Biochemist: What surface does this nanobody cover on its target, the inactive histone-lysine N-methyltransferase SUVR2 from Pentapetalae?

The target sequence is: MNKKETKTRVANAFRAMKAIGISEDKVKPVLKSLLILYDKNWALIEEENYRALADAIFERDELEAAEQSKKKIVNSQTTIRKKQPRQLKSLSGR

The starting nanobody, numbered sequentially, is: QVQLVESGGGLVQAGGSLRLSCAASGFTSLDSVTYWYRQAPGKEREWVAAIPKAFDRTRYADSVKGRFTISRDNAKNTVYLQMNSLKPEDTAVYYCNVKVMLPDFDVDEYWGQGTQVTVSA

Computed backbone of the complex, before any changes:
């Protein structure tokens, strides 16, 4: 696939994700990872209105949120870690 | 610079299990994908499994589905390959490979040194 065609397909992917509120900064690393994973098979990325791309971005957002929650739980548990597993304590003390 | 170090290879009887590790050091991008490949004597190197760093999408070659599991620990910059129900046909040097997409959408890649897995009948 030539560079002109690739730039067009990338721009289309960014436009599609922007239409559902996803910024280019979030799209770019996930799109690159999917292109690697699918061996640059754009059909797998573009089908169903970029469903695979949107789903992967959502999965990444969930992973980031889970990691931030773990960091907050660990920090709060450092001082008061005598009663319950870290996860249970953070739920009860909010 | 990125360096990849495989470990966990060895000799095992058919039906046994091994866990391979690929530890990365140096700069590693979130838009990377880690692969395991293997090469048996006299054969071409073949893909085994893949896992992206940024999200949970794993892929496997048909020959290992249901027996091998790829996973990662991003905090340790390490990717694992759990190999169960090993067969003599799984005997090969196993290589860790990291692929990264360049700004011009070419793919750059890094390879480890390989670790030998030998499955005896």
């Amino acid at each position: 696939m030539n560079k002109k065609e690739t730039k067009t397909r990338v721009a289309n992917a960014f436009r599609a994700m922007k239409a559902i509120g996803i910024s280019e900064d979030k799209v770019k690393p996930v799109l690159k990872s999917l292109l690697i994973l699918y061996d640059k098979n754009w059909a797998l990325i573009e089908e169903e209105n970029y469903r695979a791309l949107a789903d992967a971005i959502f999965e990444r957002d969930e992973l980031e949120a889970a990691e931030q929650s773990k960091k907050k739980i660990v920090n709060s548990q450092t001082t008061i870690r005598k009663k319950q597993p870290r996860q249970l304590k953070s739920l009860s003390g909010r | 610079q990125v360096q990849l170090v495989e470990s966990g290879g060895g000799l095992v009887q058919a039906g046994g299990s091994l866990r391979l590790s690929c530890a990365a050091s140096g700069f590693t991008s979130l838009d990377s994908v880690t692969y395991w490949y293997r090469q048996a004597p006299g054969k071409e190197r073949e893909w085994v499994a893949a896992i992206p760093k940024a999200f949970d999408r794993t892929r496997y070659a048909d020959s290992v589905k249901g027996r091998f599991t790829i996973s990662r620990d991003n905090a340790k910059n390490t990717v694992y390959l759990q190999m169960n129900s090993l067969k003599p046909e799984d005997t090969a040097v196993y290589y860790c490979n990291v692929k990264v997409m360049l700004p011009d959408f070419d793919v750059d890649e890094y390879w480890g040194q390989g670790t030998q897995v030998t499955v005896s009948a």

Structural biologist: A mostly helical surface, with exposed hydrophobic side chains such as L35, I36 and L37 flanked by charged ones such as K32, E59 and R60. All structures and binding effects here are computed predictions, not measurements. The starting design is our first baseline.

Biochemist: What do V33R in CDR1 and F105Y in CDR3 do?

Structural biologist: The mutant ranks far worse. Binder V33 lies against target S33 and I36, while F105 covers target T6, V10 and L35. Both mutations add polar groups at largely nonpolar contacts, a possible cost, but no reliable binding mode emerges.

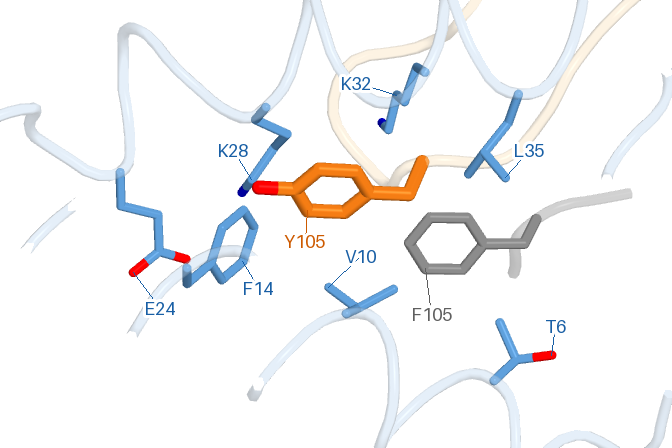
F105Y overlaid on the baseline pose near target T6, V10 and L35, with the old side chain gray, the new orange and target residues blue. Throughout, dashed lines are the polar contacts of just the one model drawn; the text counts only contacts that most of the models share.

Biochemist: And R59Y in CDR2 with F105R?

Structural biologist: Predicted affinity is about unchanged, so the baseline stays. The nanobody docks differently: its residue 59 trades target L37 for L44, and R105 moves to target P29, V30 and S33. That says little about arginine's fit at the original site.

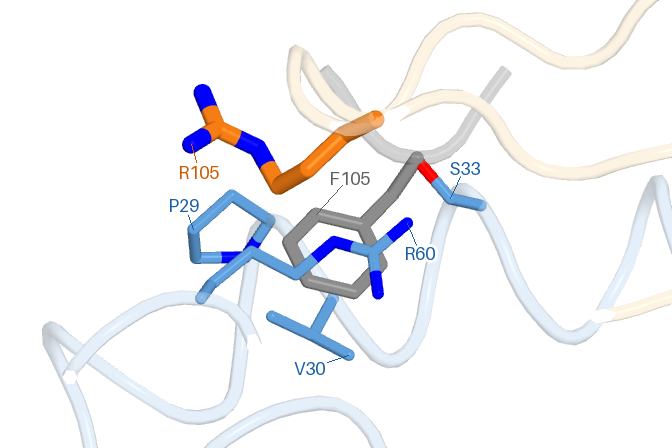
F105R near target P29, V30 and S33, with the old binder overlaid on the new pose.

Biochemist: What about D31L in CDR1 with F55Y in CDR2?

Structural biologist: They are expected to hurt badly. Binder D31 touches target P29 and K32 and makes a backbone hydrogen bond with S33; F55 nestles among target V30, S33, L34 and A56. The mutant's placement is uncertain, leaving the cause unresolved.

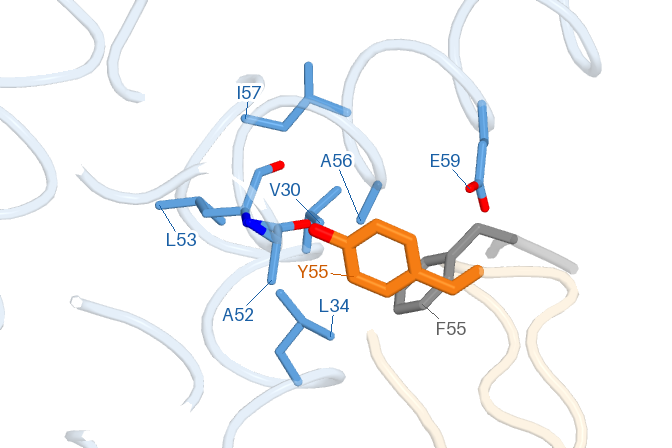
F55Y overlaid on the baseline pose near target V30, L34 and A56.

Biochemist: How do V33S and F55W fare?

Structural biologist: Far worse in the ranking, with no dependable pose. Serine offers target I36 less nonpolar surface than valine, and tryptophan might crowd the site around target L34, but either explanation is inference.

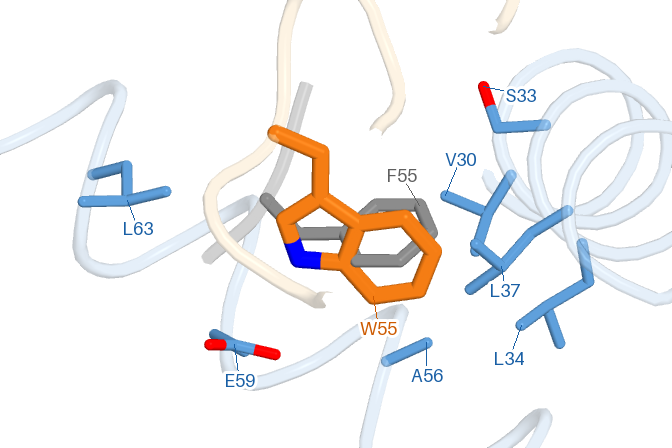
F55W near target V30, S33, L34 and A56.

Biochemist: Suppose F105Y comes with K99W, also in CDR3?

Structural biologist: Predicted affinity is much lower, and the pose shifts. Binder W99 meets target I36 as lysine does. Y105 keeps target V10 and L35 and adds K32, but loses T6 and a backbone hydrogen bond with K40. Those losses may contribute.

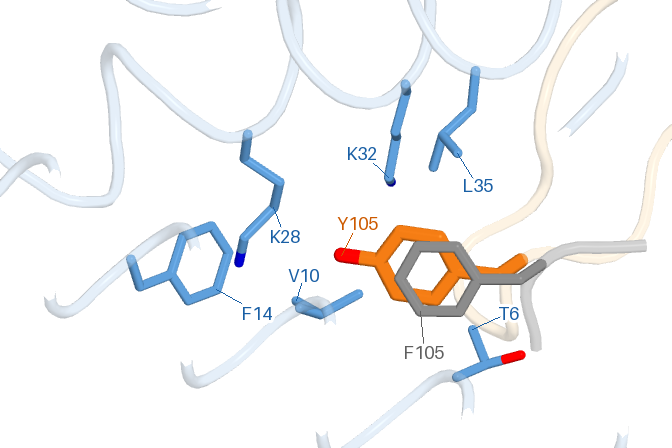
F105Y near target V10, K32 and L35.

Biochemist: What happens with D56N in CDR2 and K99Q?

Structural biologist: The mutant ranks about level and is not kept. Binder D56 only grazes target E59 and L63, whereas N56 rests on L63. Q99 retains target I36, suggesting that contact needs no positive charge. Binder D31 loses target K32.

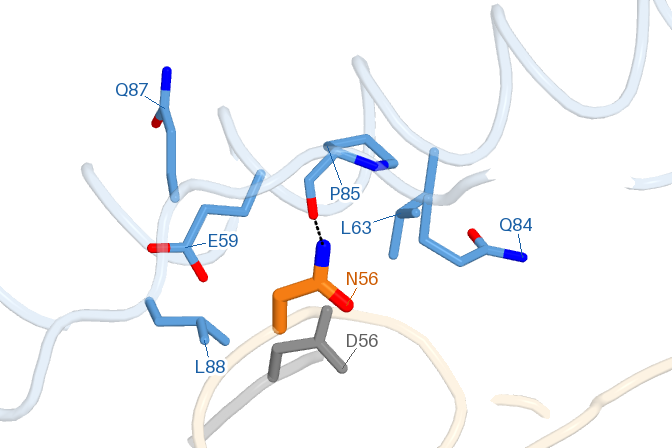
D56N near target E59 and L63.

Biochemist: And F55Y with P103L in CDR3?

Structural biologist: No real change in binding is predicted, so the baseline stands. Binder Y55 keeps phenylalanine's contacts, reaches target E59 and R60, and hydrogen-bonds to S33 and the L34 backbone. L103 brushes target K32, where proline has no stable partner. Tyrosine can apparently fit, though its extra contacts bring no net gain.

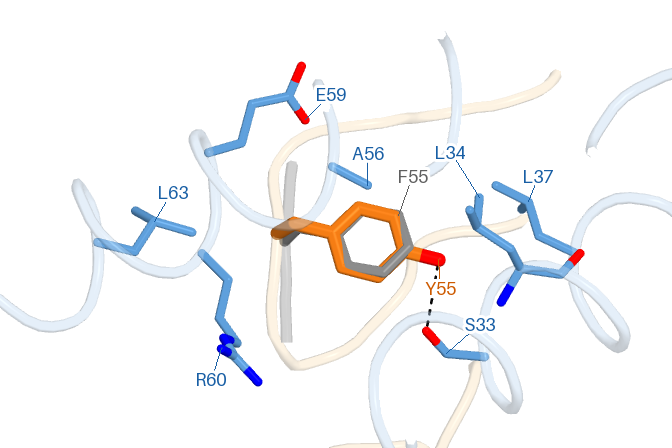
F55Y near target S33, L34, E59 and R60.

Biochemist: How about D31N with D56N?

Structural biologist: The pair is predicted to diminish binding sharply, and no convincing pose remains. Both swap a carboxylate for a neutral amide. Since D56N is tolerated alongside K99Q, suspicion falls on binder position 31, beside target K32, without proof.

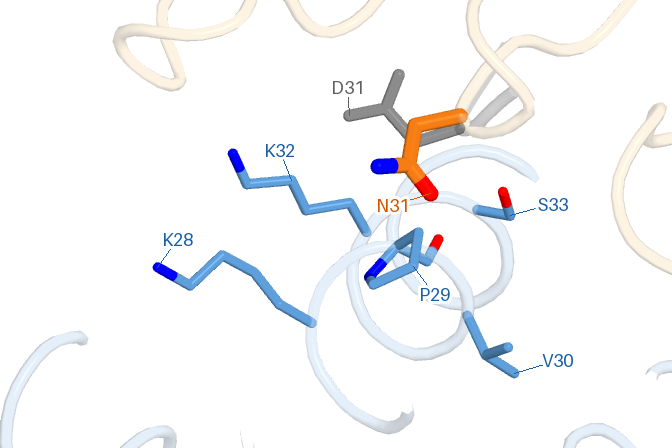
D31N overlaid on the baseline pose near target P29, K32 and S33.

Biochemist: What of F55P with L102G in CDR3?

Structural biologist: This ranks far worse and cannot be placed reliably. Proline removes the aromatic ring lying against target L34 and A56. Binder L102 has no lasting target contact, but glycine could loosen its loop.

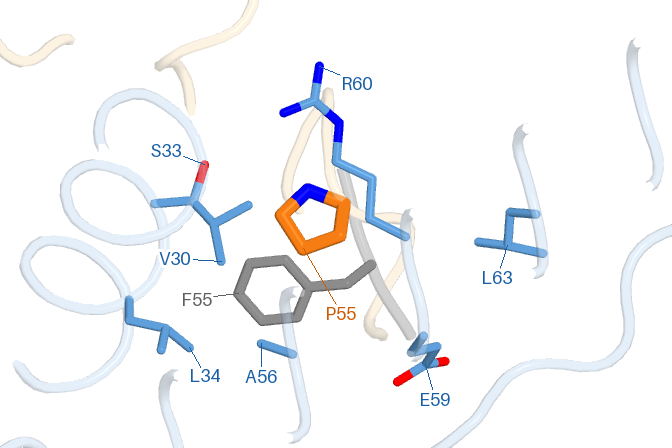
F55P near target V30, L34 and A56.

Biochemist: And V33T with F105R?

Structural biologist: Expect them to hurt considerably. In a shifted pose, binder T33 leaves target S33 and I36 and merely skims L37 and Y38. R105 moves to target S33 and R60, and binder M101 loses target L35. Disrupted hydrophobic packing is a plausible cause.

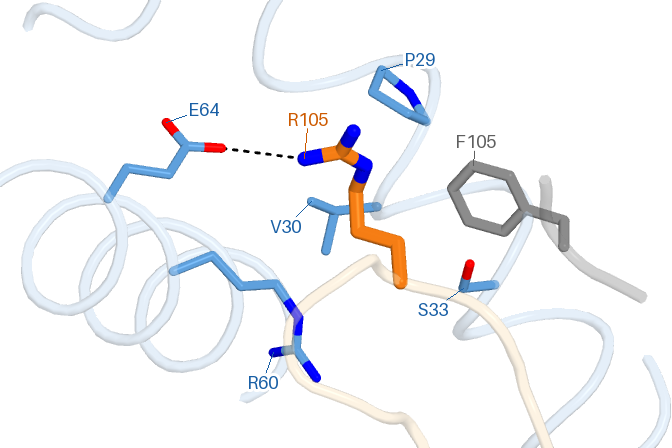
F105R near target S33 and R60, with the old binder overlaid on the new pose.

Biochemist: What do A50I in CDR2 and F105H give?

Structural biologist: Much lower predicted affinity and no trustworthy pose. Binder A50 is just in reach of target L37, so isoleucine might crowd it. Histidine is also a more polar partner than phenylalanine for target V10 and L35.

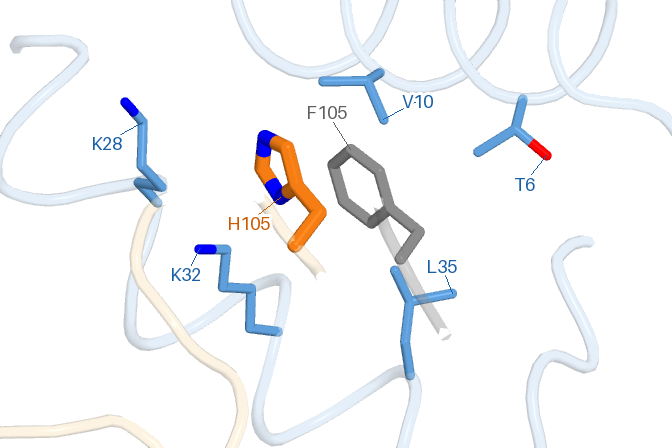
F105H overlaid on the baseline pose near target T6, V10 and L35.

Biochemist: How does D56N do with P103E?

Structural biologist: The mutant ranks better and becomes the baseline. Binder N56 only grazes target E59, while E103 forms salt bridges with target K28 and K32, which proline cannot. Binder Y35 also gains a hydrogen bond to the target's L37 backbone, and A54 meets target R60. Charge pairing is a likely contributor, though neither mutation appears alone.

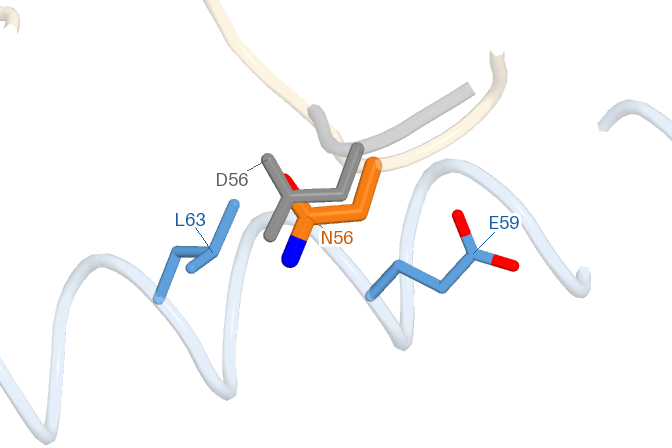
D56N near target E59 and L63.

Biochemist: From there, what about F55R with the reversal N56D?

Structural biologist: They are predicted to diminish binding greatly. The pose shifts as binder R55 and D56 form salt bridges with target E67 and R60, respectively. The ring's packing on target L34 and A56 disappears, as do hydrogen bonds from binder D31 and Y35. The new charge pairs apparently cannot compensate.

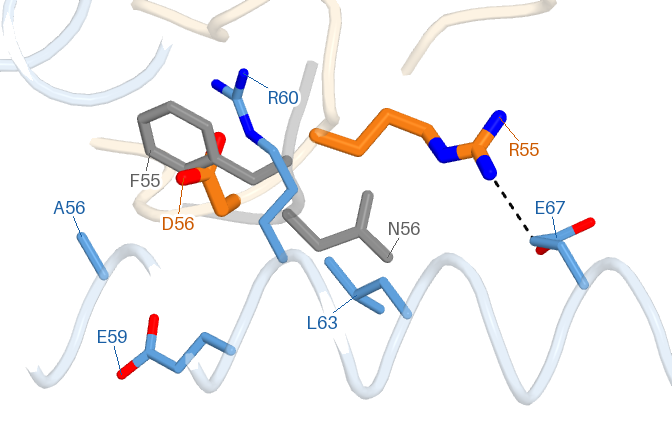
F55R and N56D near target R60 and E67, with the old binder overlaid on the new pose.

Biochemist: And L102D with F105W?

Structural biologist: Predicted affinity is higher, and both join the baseline. Binder D102 makes a backbone hydrogen bond with target K32, which leucine only brushes. W105 loses the hydrogen bond with target K40 but keeps T6, V10 and L35 and adds K28, L31 and K32. Binder D31 gains a salt bridge to target R60. The broader ring plausibly fills this patch better, but either mutation could be responsible.

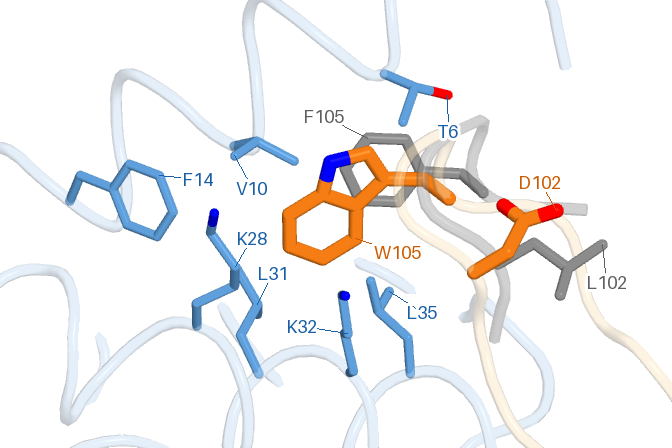
F105W and L102D near target V10, K28, L31, K32 and L35.

Biochemist: What about A54S in CDR2 with K99Q?

Structural biologist: They are expected neither to help nor to hurt, and are not kept. Binder residues 54 and 99 still meet target R60 and I36, respectively. R60 gains contact with binder F55 but loses its salt bridge to D31, perhaps an even trade.

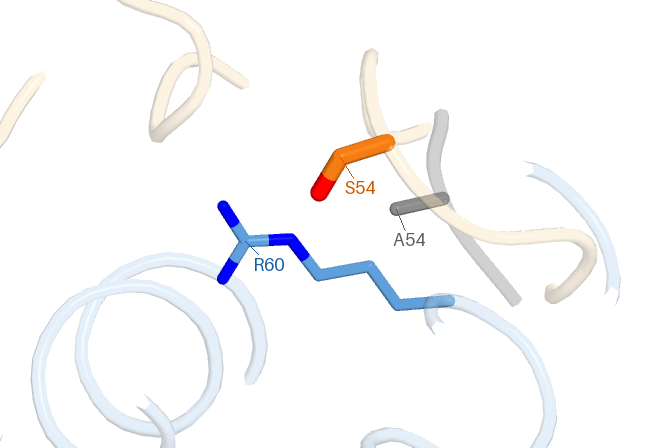
A54S beside target R60.

Biochemist: And L30I with D31Y, both in CDR1?

Structural biologist: The ranking is about the same, so the baseline holds. Binder I30 loses leucine's faint contacts. Y31 keeps target P29 and the backbone hydrogen bond with S33, and adds packing on V30 and S33. Salt bridges from binder residues 31 and 103 vanish, possibly offsetting that packing.

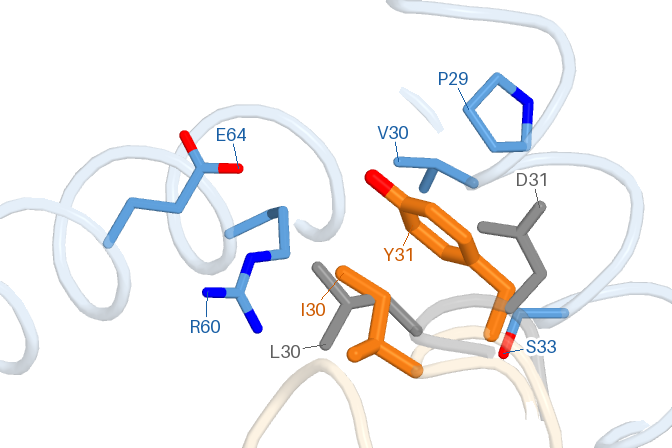
D31Y and L30I near target P29, V30, S33 and R60.

Biochemist: Which design comes out best overall?

Structural biologist: The one carrying D56N, L102D, P103E and F105W, which ranks far better than the start and has a confidently predicted interface.

Its sequence is: QVQLVESGGGLVQAGGSLRLSCAASGFTSLDSVTYWYRQAPGKEREWVAAIPKAFNRTRYADSVKGRFTISRDNAKNTVYLQMNSLKPEDTAVYYCNVKVMDEDWDVDEYWGQGTQVTVSA

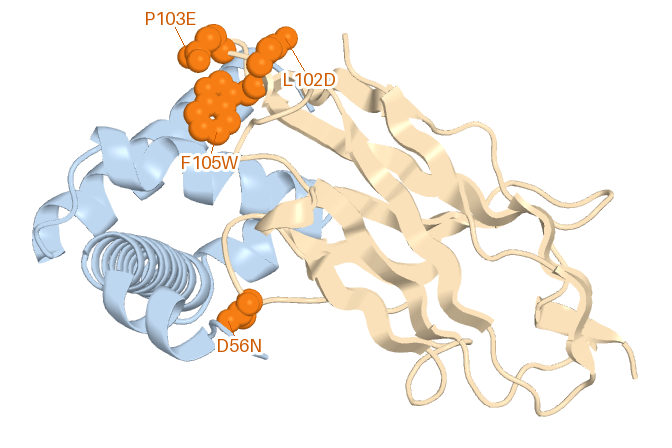
The final complex, with the target pale blue, the binder pale orange and side chains differing from the start as orange spheres.

Biochemist: So what does this target want from a binder?

Structural biologist: The predictions favor a hydrophobic center with complementary charges around it. On the binder, that means valine at 33 against target I36 and L37, phenylalanine or perhaps tyrosine at 55 against target L34 and A56, and tryptophan at 105 over target V10, L31 and L35. Binder M101 covers target L35 and I36, and Y35 hydrogen-bonds to the target backbone, though neither is varied.

Around these, they favor an acidic CDR3, with E103 pairing with target K28 and K32, and D106 with target K3. Binder R57 pairs with target E59, and D31 with target R60, although tyrosine at 31 is tolerated alongside L30I.

They disfavor mutants with polar residues at binder 33; proline, arginine or tryptophan at 55; leucine or asparagine at 31; and tyrosine or histidine at 105. Arginine at 105 accompanies a changed pose. Because every mutation comes paired, these remain tendencies rather than isolated effects.